The target is the ribosomal silencing factor RsfS from Liberibacter.

Target sequence: MSADIEKKNQKNNNSDSCLQLVIEVLQETKADDISHIKATPNRPLVCDNMIIVSGRSTKHVSSIADKLISYLKQKKIDVHGVEGLLASNWVLVDLGDIMVHIFHPESRKLYDLESMWT

Starting minibinder: SLVRELRELVREIDESDEDPQQAFRALVERYLELRAAGGSPPRPIAREFSRAARVIVRKFDERARAAQ

This is the structural model for those sequences.
């Protein structure tokens, strides 16, 4: 019991726990069309998990990104890089094992990232 | 090496006027051509891809701001 809890807190915080936290924040900020692509033995990817969401406006996109970054810092999760906040048509929040793409809907249609991995 | 190929591609993307959508597709296609295995990449490869992706997103952001 105690060893299982300790292992889960240390190991899963770096993968499954972090992923769940990210998804929860995206849901709380009302992100639209949350898409989750996971690396598998038969599907090469560029990270363990790629998350793609929409915000309804550039202001909403930046708000989602800011709240995600702030919450991750509160939980002491390293953010490896952030790009795209100035215009907020496409924000990439790079967590290393998880890449989060936050799009304005027009940009999401244009890039169609989901199709590149299928 | 894949790391070297990704760095060279990033340089080409950064120096060109290519549309960021086309740049991102080219990045992914080159990655998939060079990567033989499924699943998650080794950490050095993942780092270089994420750097490339961030360059592309930055260029897109700069173009979007310039169009305002």

All structures and binding effects described here were predicted by computer, and none was measured.

The first design made V28A in the binder's second helix, where Val28 rested against the target's Met116 and Trp117. The modelled interaction stayed about the same, so the starting sequence remained the current lead. Alanine touched target Pro44 instead, while binder Gln21 found new hydrogen-bond partners. That rearrangement may have offset the smaller side chain.

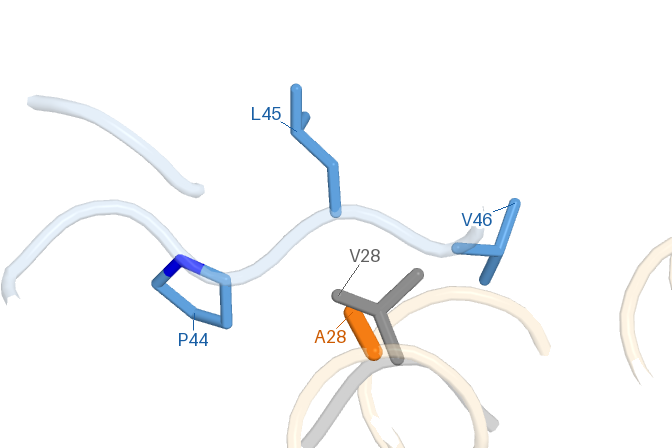
V28A near target Pro44, Leu45 and Val46, with the old binder overlaid on the new pose, the old side chain gray, the new one orange and target residues blue. Dashes in these pictures mark polar contacts in a single prediction; the description keeps to bonds found in a majority of the models.

S40Y changed a binder loop serine that hydrogen-bonded to the target's Asp48. The mutation was predicted to weaken binding. Tyrosine found no stable partner, and neighboring Gly39 lost its backbone bond to target Thr40. The bulky ring probably could not put its hydroxyl where serine's had been.

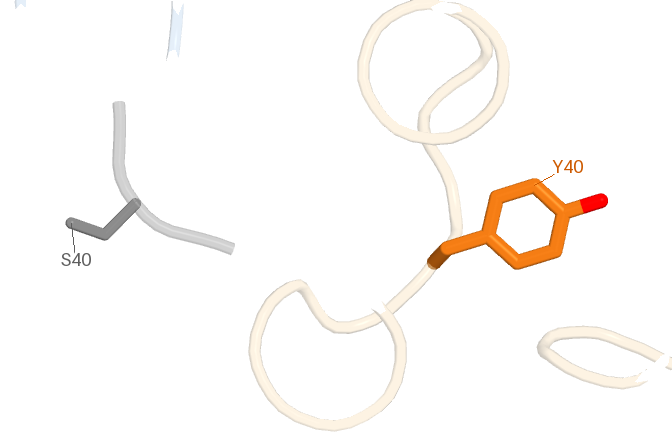
S40Y, with the old binder overlaid on the new pose.

In the second helix, P20V+L32R replaced a proline that grazed target Tyr111 and a leucine that lay against target Pro44. The modelled interaction got weaker. Valine settled against Tyr111 and arginine hydrogen-bonded to the backbone of target Met116, but binder Gly39 lost its bonds to target Thr40 and Arg43. The gains apparently did not cover the losses, though neither mutation was tested alone.

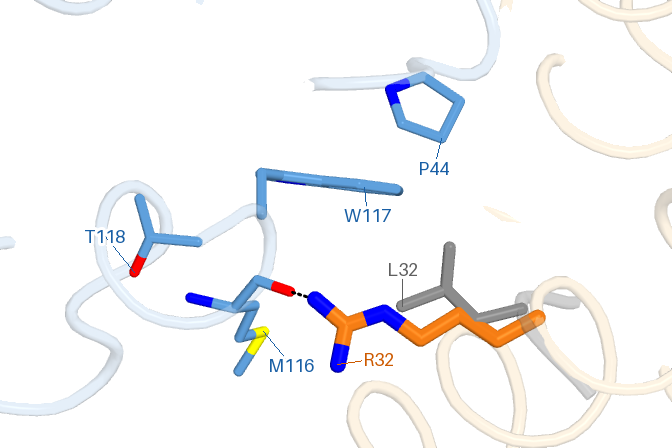
L32R beside target Pro44, Met116 and Trp117.

R54Y altered the third helix, where Arg54 formed a salt bridge with target Asp94 and lay across Gly81, Glu83 and Leu92. This design was expected to be a much weaker binder. It could not be placed reliably on the target. A neutral ring cannot form a salt bridge, which likely mattered on this acidic patch.

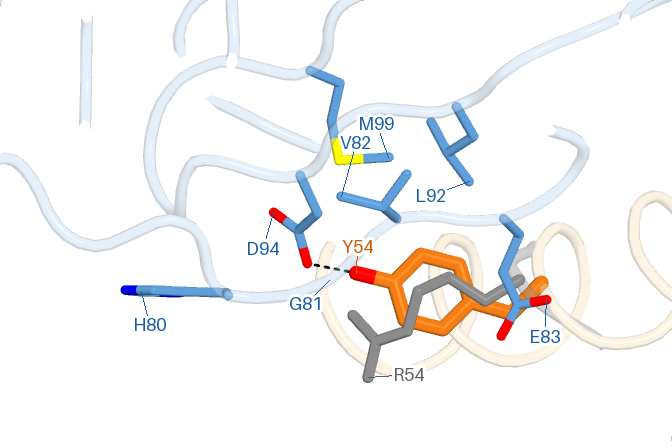
R54Y among target Gly81, Glu83, Leu92 and Asp94.

L32M+A37L changed two binder residues near target Pro44, which Leu32 pressed against and Ala37 only brushed. Together they were expected to hurt. Methionine turned to target Trp117, the new leucine made no lasting contact, and binder Gly39 lost its backbone bonds to the target. Disturbance of that loop may explain the cost, but either mutation could have caused it.

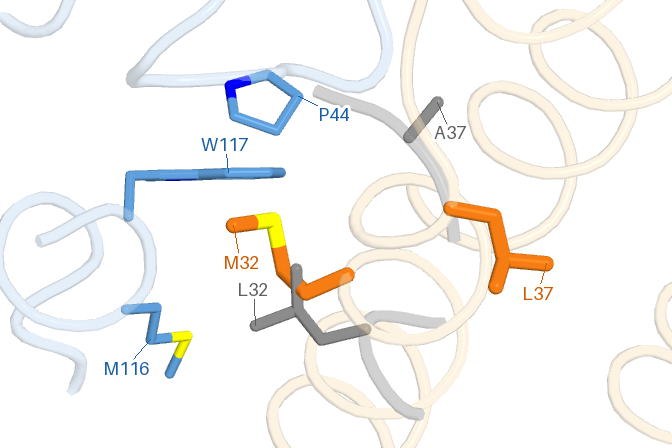
L32M+A37L with target Pro44, Met116 and Trp117.

Next came G39W+V57W. The binder's Gly39 bonded backbone to backbone with target Thr40, Arg43 and Leu45, while its Val57 nestled among target Glu83, Trp90 and Leu92. The pair was predicted to weaken binding greatly. No trustworthy bound arrangement emerged. Tryptophan may have been too large for either site, or for both.

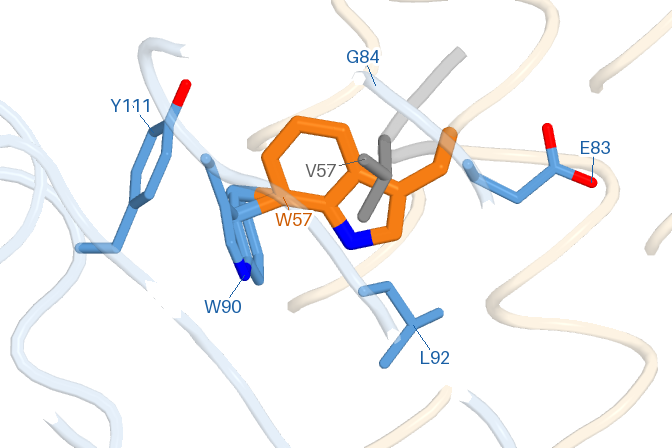
V57W near target Glu83, Trp90 and Leu92.

F49I replaced a third-helix phenylalanine that spanned target Val46 and Trp117. A weaker modelled interaction followed. Isoleucine kept Val46 but no longer reached Trp117, and binder Tyr31 let go of target Leu45. Hydrophobic character alone seemed insufficient here, perhaps because the shorter, branched side chain lacked the ring's reach.

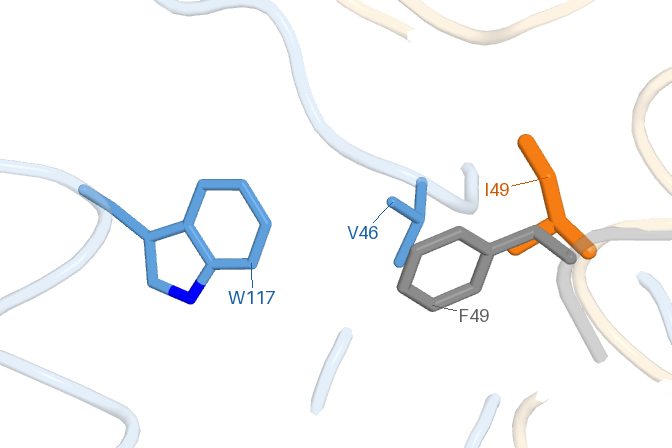
F49I with target Val46 and Trp117.

D61H changed a binder aspartate that sat against the target loop at Gly84, Leu86 and Ala87, hydrogen-bonding to the backbone of Ala87. It was expected to hurt badly. The binder's position became too uncertain to read contacts from. A compact carboxylate is well suited to accepting hydrogen bonds from backbone amides, and histidine's larger ring probably could not copy that geometry.

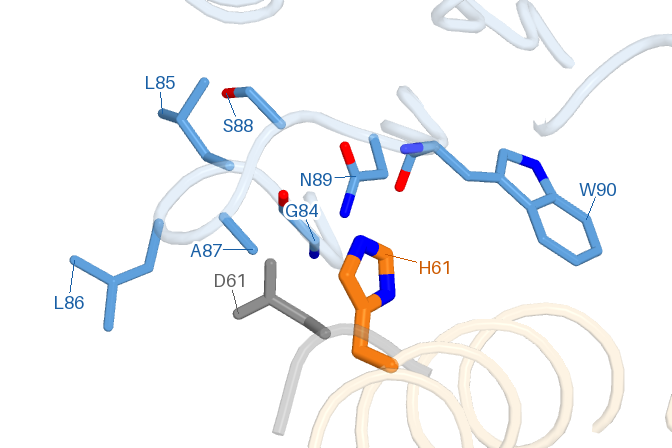
D61H beside the target stretch from Gly84 to Trp90.

R35E reversed the charge of a second-helix arginine that only skimmed target Leu45. The result was expected to be a weaker binder. Glutamate met target Pro44, but binder Leu32 lost that same contact and the Gly39 loop loosened. Added negative charge may have been unwelcome on an acidic target, although the contacts did not establish this.

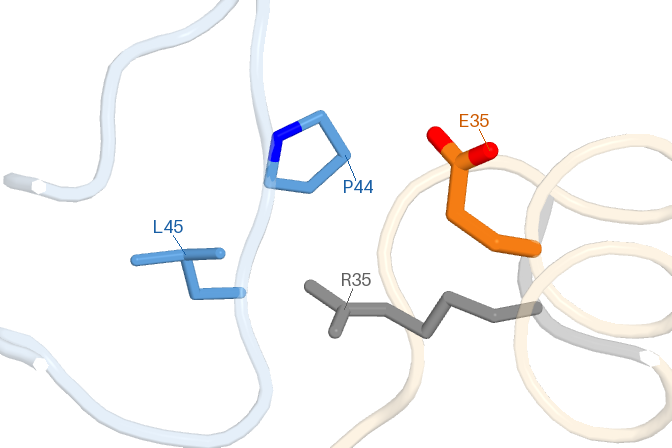
R35E next to target Pro44 and Leu45.

S40E returned to the binder serine that hydrogen-bonded to target Asp48. The modelled interaction got weaker. Glutamate had no steady partner, and binder Gly39 lost its bond to target Thr40. Repulsion from Asp48 could have contributed, but neutral tyrosine had also been unfavorable, so losing serine's short-range hydrogen bond was the likelier shared cause.

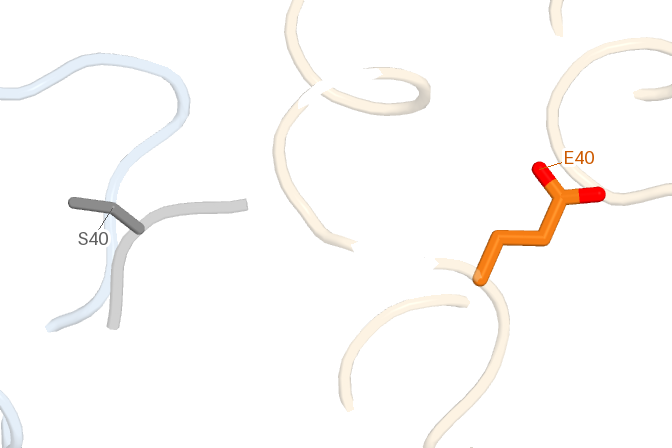
S40E, shown with the earlier binder superimposed on the new pose.

G39S+A64E paired a change at the binder's backbone-bonding loop glycine with one at Ala64, on the fringe of target Ala87 and Asn89. This combination was predicted to weaken binding. Glutamate stayed peripheral, while serine made no stable contact and the binder's Ser40 and Pro41 lost their target partners. That pointed to the loop, whose shape may have relied on glycine's flexibility, though the pairing left the cause open.

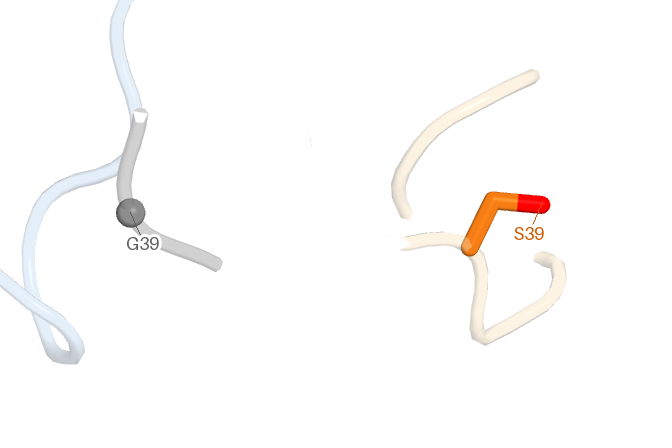
G39S, with the old binder laid over the new pose.

In F49R+A53I, the binder gave up the phenylalanine touching target Val46 and Trp117 and an alanine just within reach of target Leu92 and Met99. The design was expected to be a weaker binder. Arginine hydrogen-bonded to the target backbone at Val46 and Gly96, and isoleucine filled in against Val46, Leu92 and Met99. As with F49I, however, position 49 lost Trp117, suggesting that the new contacts were a poor trade for the ring.

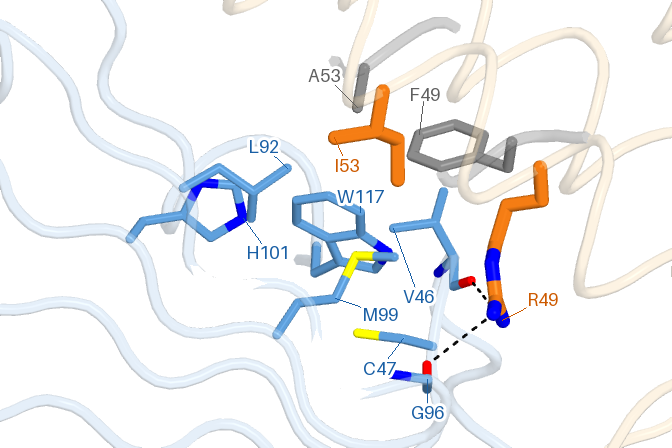
F49R+A53I among target Val46, Leu92, Gly96, Met99 and Trp117.

V28W+A46V enlarged binder Val28, which touched target Met116 and Trp117, and binder Ala46, which grazed target Val46. The mutations were expected to hurt. Tryptophan spread across target Pro44, Leu45, Val46 and Trp117, while the new valine stayed marginal. Binder Gly39 lost backbone bonds, so the large ring may have gained its surface at the loop's expense.

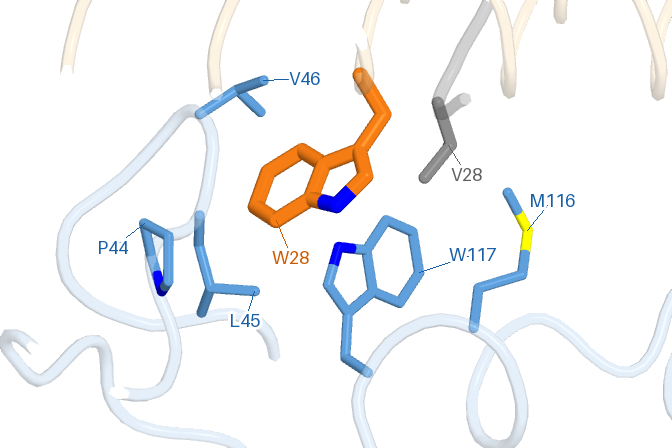
V28W with target Pro44, Leu45, Val46, Met116 and Trp117.

Q21L replaced a second-helix glutamine that leaned on target Leu110 and Tyr111 and hydrogen-bonded to the backbone of Leu110. The modelled interaction got stronger, and this design displaced the starting sequence as the current lead. Leucine kept both neighbors, its backbone hydrogen-bonded to Tyr111, and binder Ser40 drew closer to target Cys47 and Asp48. A nonpolar side chain probably suited the leucine and tyrosine patch better than an amide, which is costly to pull out of water.

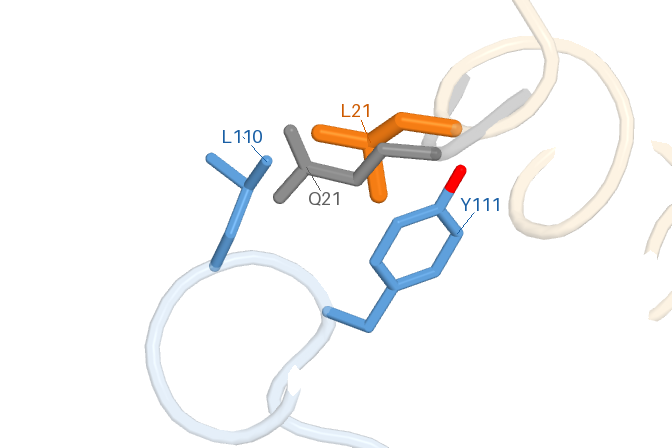
Q21L beside target Leu110 and Tyr111.

Built on that lead, R25P+V28M changed binder Arg25, which touched target Met116, and binder Val28, which touched both Met116 and Trp117. The pair was predicted to weaken binding sharply. Methionine retained valine's partners, but proline held none, and binder Leu21 lost its bond to target Tyr111. Proline lacks the backbone hydrogen a helix needs, making it the likelier culprit, though it was not tested separately.

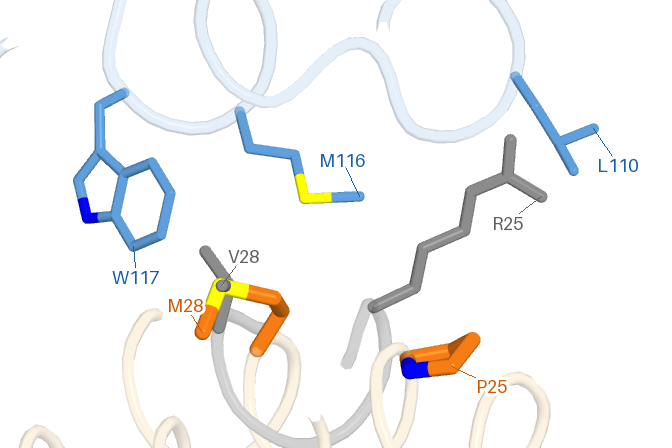
R25P+V28M near target Leu110, Met116 and Trp117.

F60T+D61V altered adjacent third-helix residues. Phe60 lay against target Asn89, Trp90, Ser107 and Tyr111, and binder Asp61 held the target loop around Ala87. The modelled interaction became far weaker. There was no dependable bound structure to inspect. Removing both a broad aromatic surface and a hydrogen-bond acceptor plausibly unseated this end of the helix.

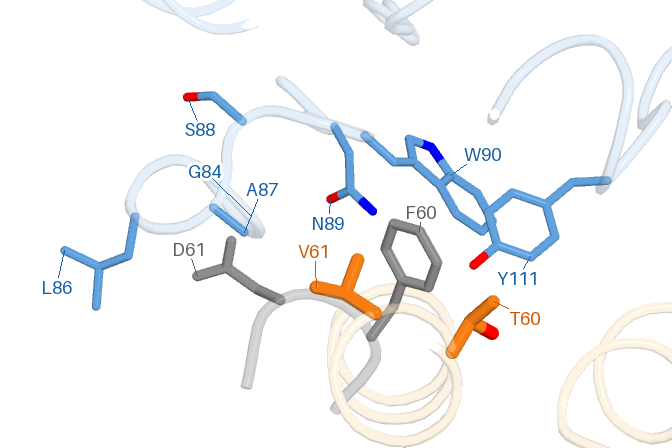
F60T+D61V with target Ala87, Asn89, Trp90 and Tyr111.

Y31F+S50R replaced two hydroxyl-bearing binder residues. Tyr31 hydrogen-bonded to the backbone of target Leu45 and touched Leu45, Val46 and Trp117, while binder Ser50 hydrogen-bonded to target Asp94. The design was expected to be a stronger binder and became the current lead, with Q21L retained. Phenylalanine kept the hydrophobic contacts and added target Pro44. Arginine formed a salt bridge with Asp94, bonded to the backbone of target Val46, and lay along Val46, Gly96 and Met99. These gains apparently outweighed the loss of binder Gly39's bonds to target Thr40 and Arg43, although neither mutation could be credited alone.

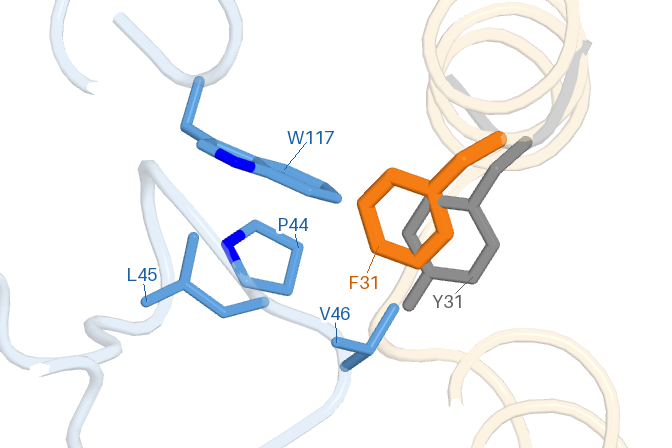
Y31F among target Pro44, Leu45, Val46 and Trp117.

L32F+A53M enlarged two lightly engaged binder residues, Leu32, now near target Met116, and Ala53, near target Leu92 and Met99. Predicted binding was essentially unchanged, and the pair was not kept. Phenylalanine remained at the margin, while methionine reached Leu92. The extra bulk seemed to be tolerated without adding much.

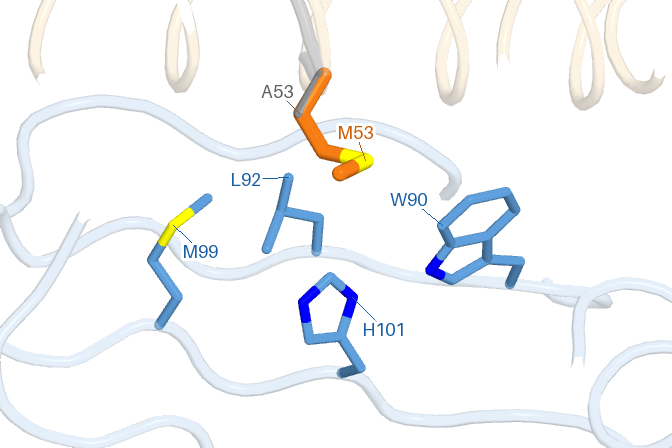
A53M near target Trp90, Leu92, Met99 and His101.

R54P replaced the binder arginine that lay against target Gly81 and Glu83 and formed a salt bridge with Asp94. It was expected to hurt severely. Proline touched only target Leu92, and the binder's second helix lost contacts with target Tyr111, Met116 and Trp117. Helix distortion may have contributed, but tyrosine had also been very costly here, pointing to the missing salt bridge as a common cause.

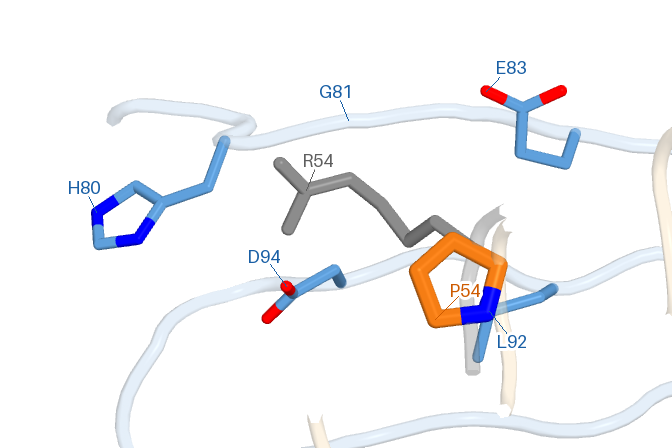
R54P with target Gly81, Glu83, Leu92 and Asp94.

The best design overall carried Q21L+Y31F+S50R. It was expected to be a much stronger binder than the starting sequence, and its interface was modelled with confidence.

Final sequence: SLVRELRELVREIDESDEDPLQAFRALVERFLELRAAGGSPPRPIAREFRRAARVIVRKFDERARAAQ

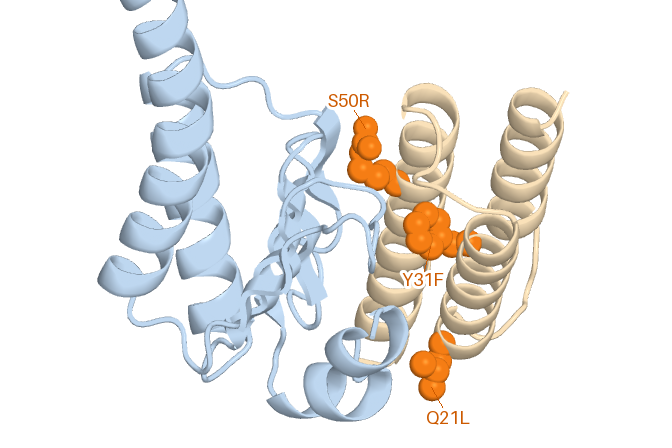
The whole final complex, with the target pale blue, the binder pale orange and the side chains of Q21L+Y31F+S50R as orange spheres.

Taken together, the predictions favored a hydrophobic face on the binder's second helix. Leu21 covered target Leu110 and Tyr111, Phe24 met target Trp90, Leu113 and Met116, and Phe31 reached from target Pro44 to Trp117. A small side chain, valine or alanine, sufficed at binder position 28. On the third helix, phenylalanine was preferred at position 49, while Val57 and Phe60 flanked target Trp90.

The polar side of the modelled interface favored positive charge facing the target's acids. Binder Arg50 and Arg54 paired with target Asp94, binder Arg58 with target Glu83, and binder Arg43 with target Asp97. Binder position 61 was the exception, where a small acidic side chain suited the target backbone around Ala87. Some of these preferences rested only on contacts or paired mutations, with the clearest single-mutation evidence at Leu21, Phe49, Arg54 and Asp61.

The predictions argued against replacing binder Arg54 or Asp61, putting proline inside the contacting helices, or crowding the interface with tryptophan. They also disfavored the substitutions tried at binder Gly39 and Ser40, although the best design no longer held the target through that loop. New contacts alone did not ensure stronger predicted binding, and the favored mutations were those that kept a position's existing partners while appearing to match their chemistry more closely.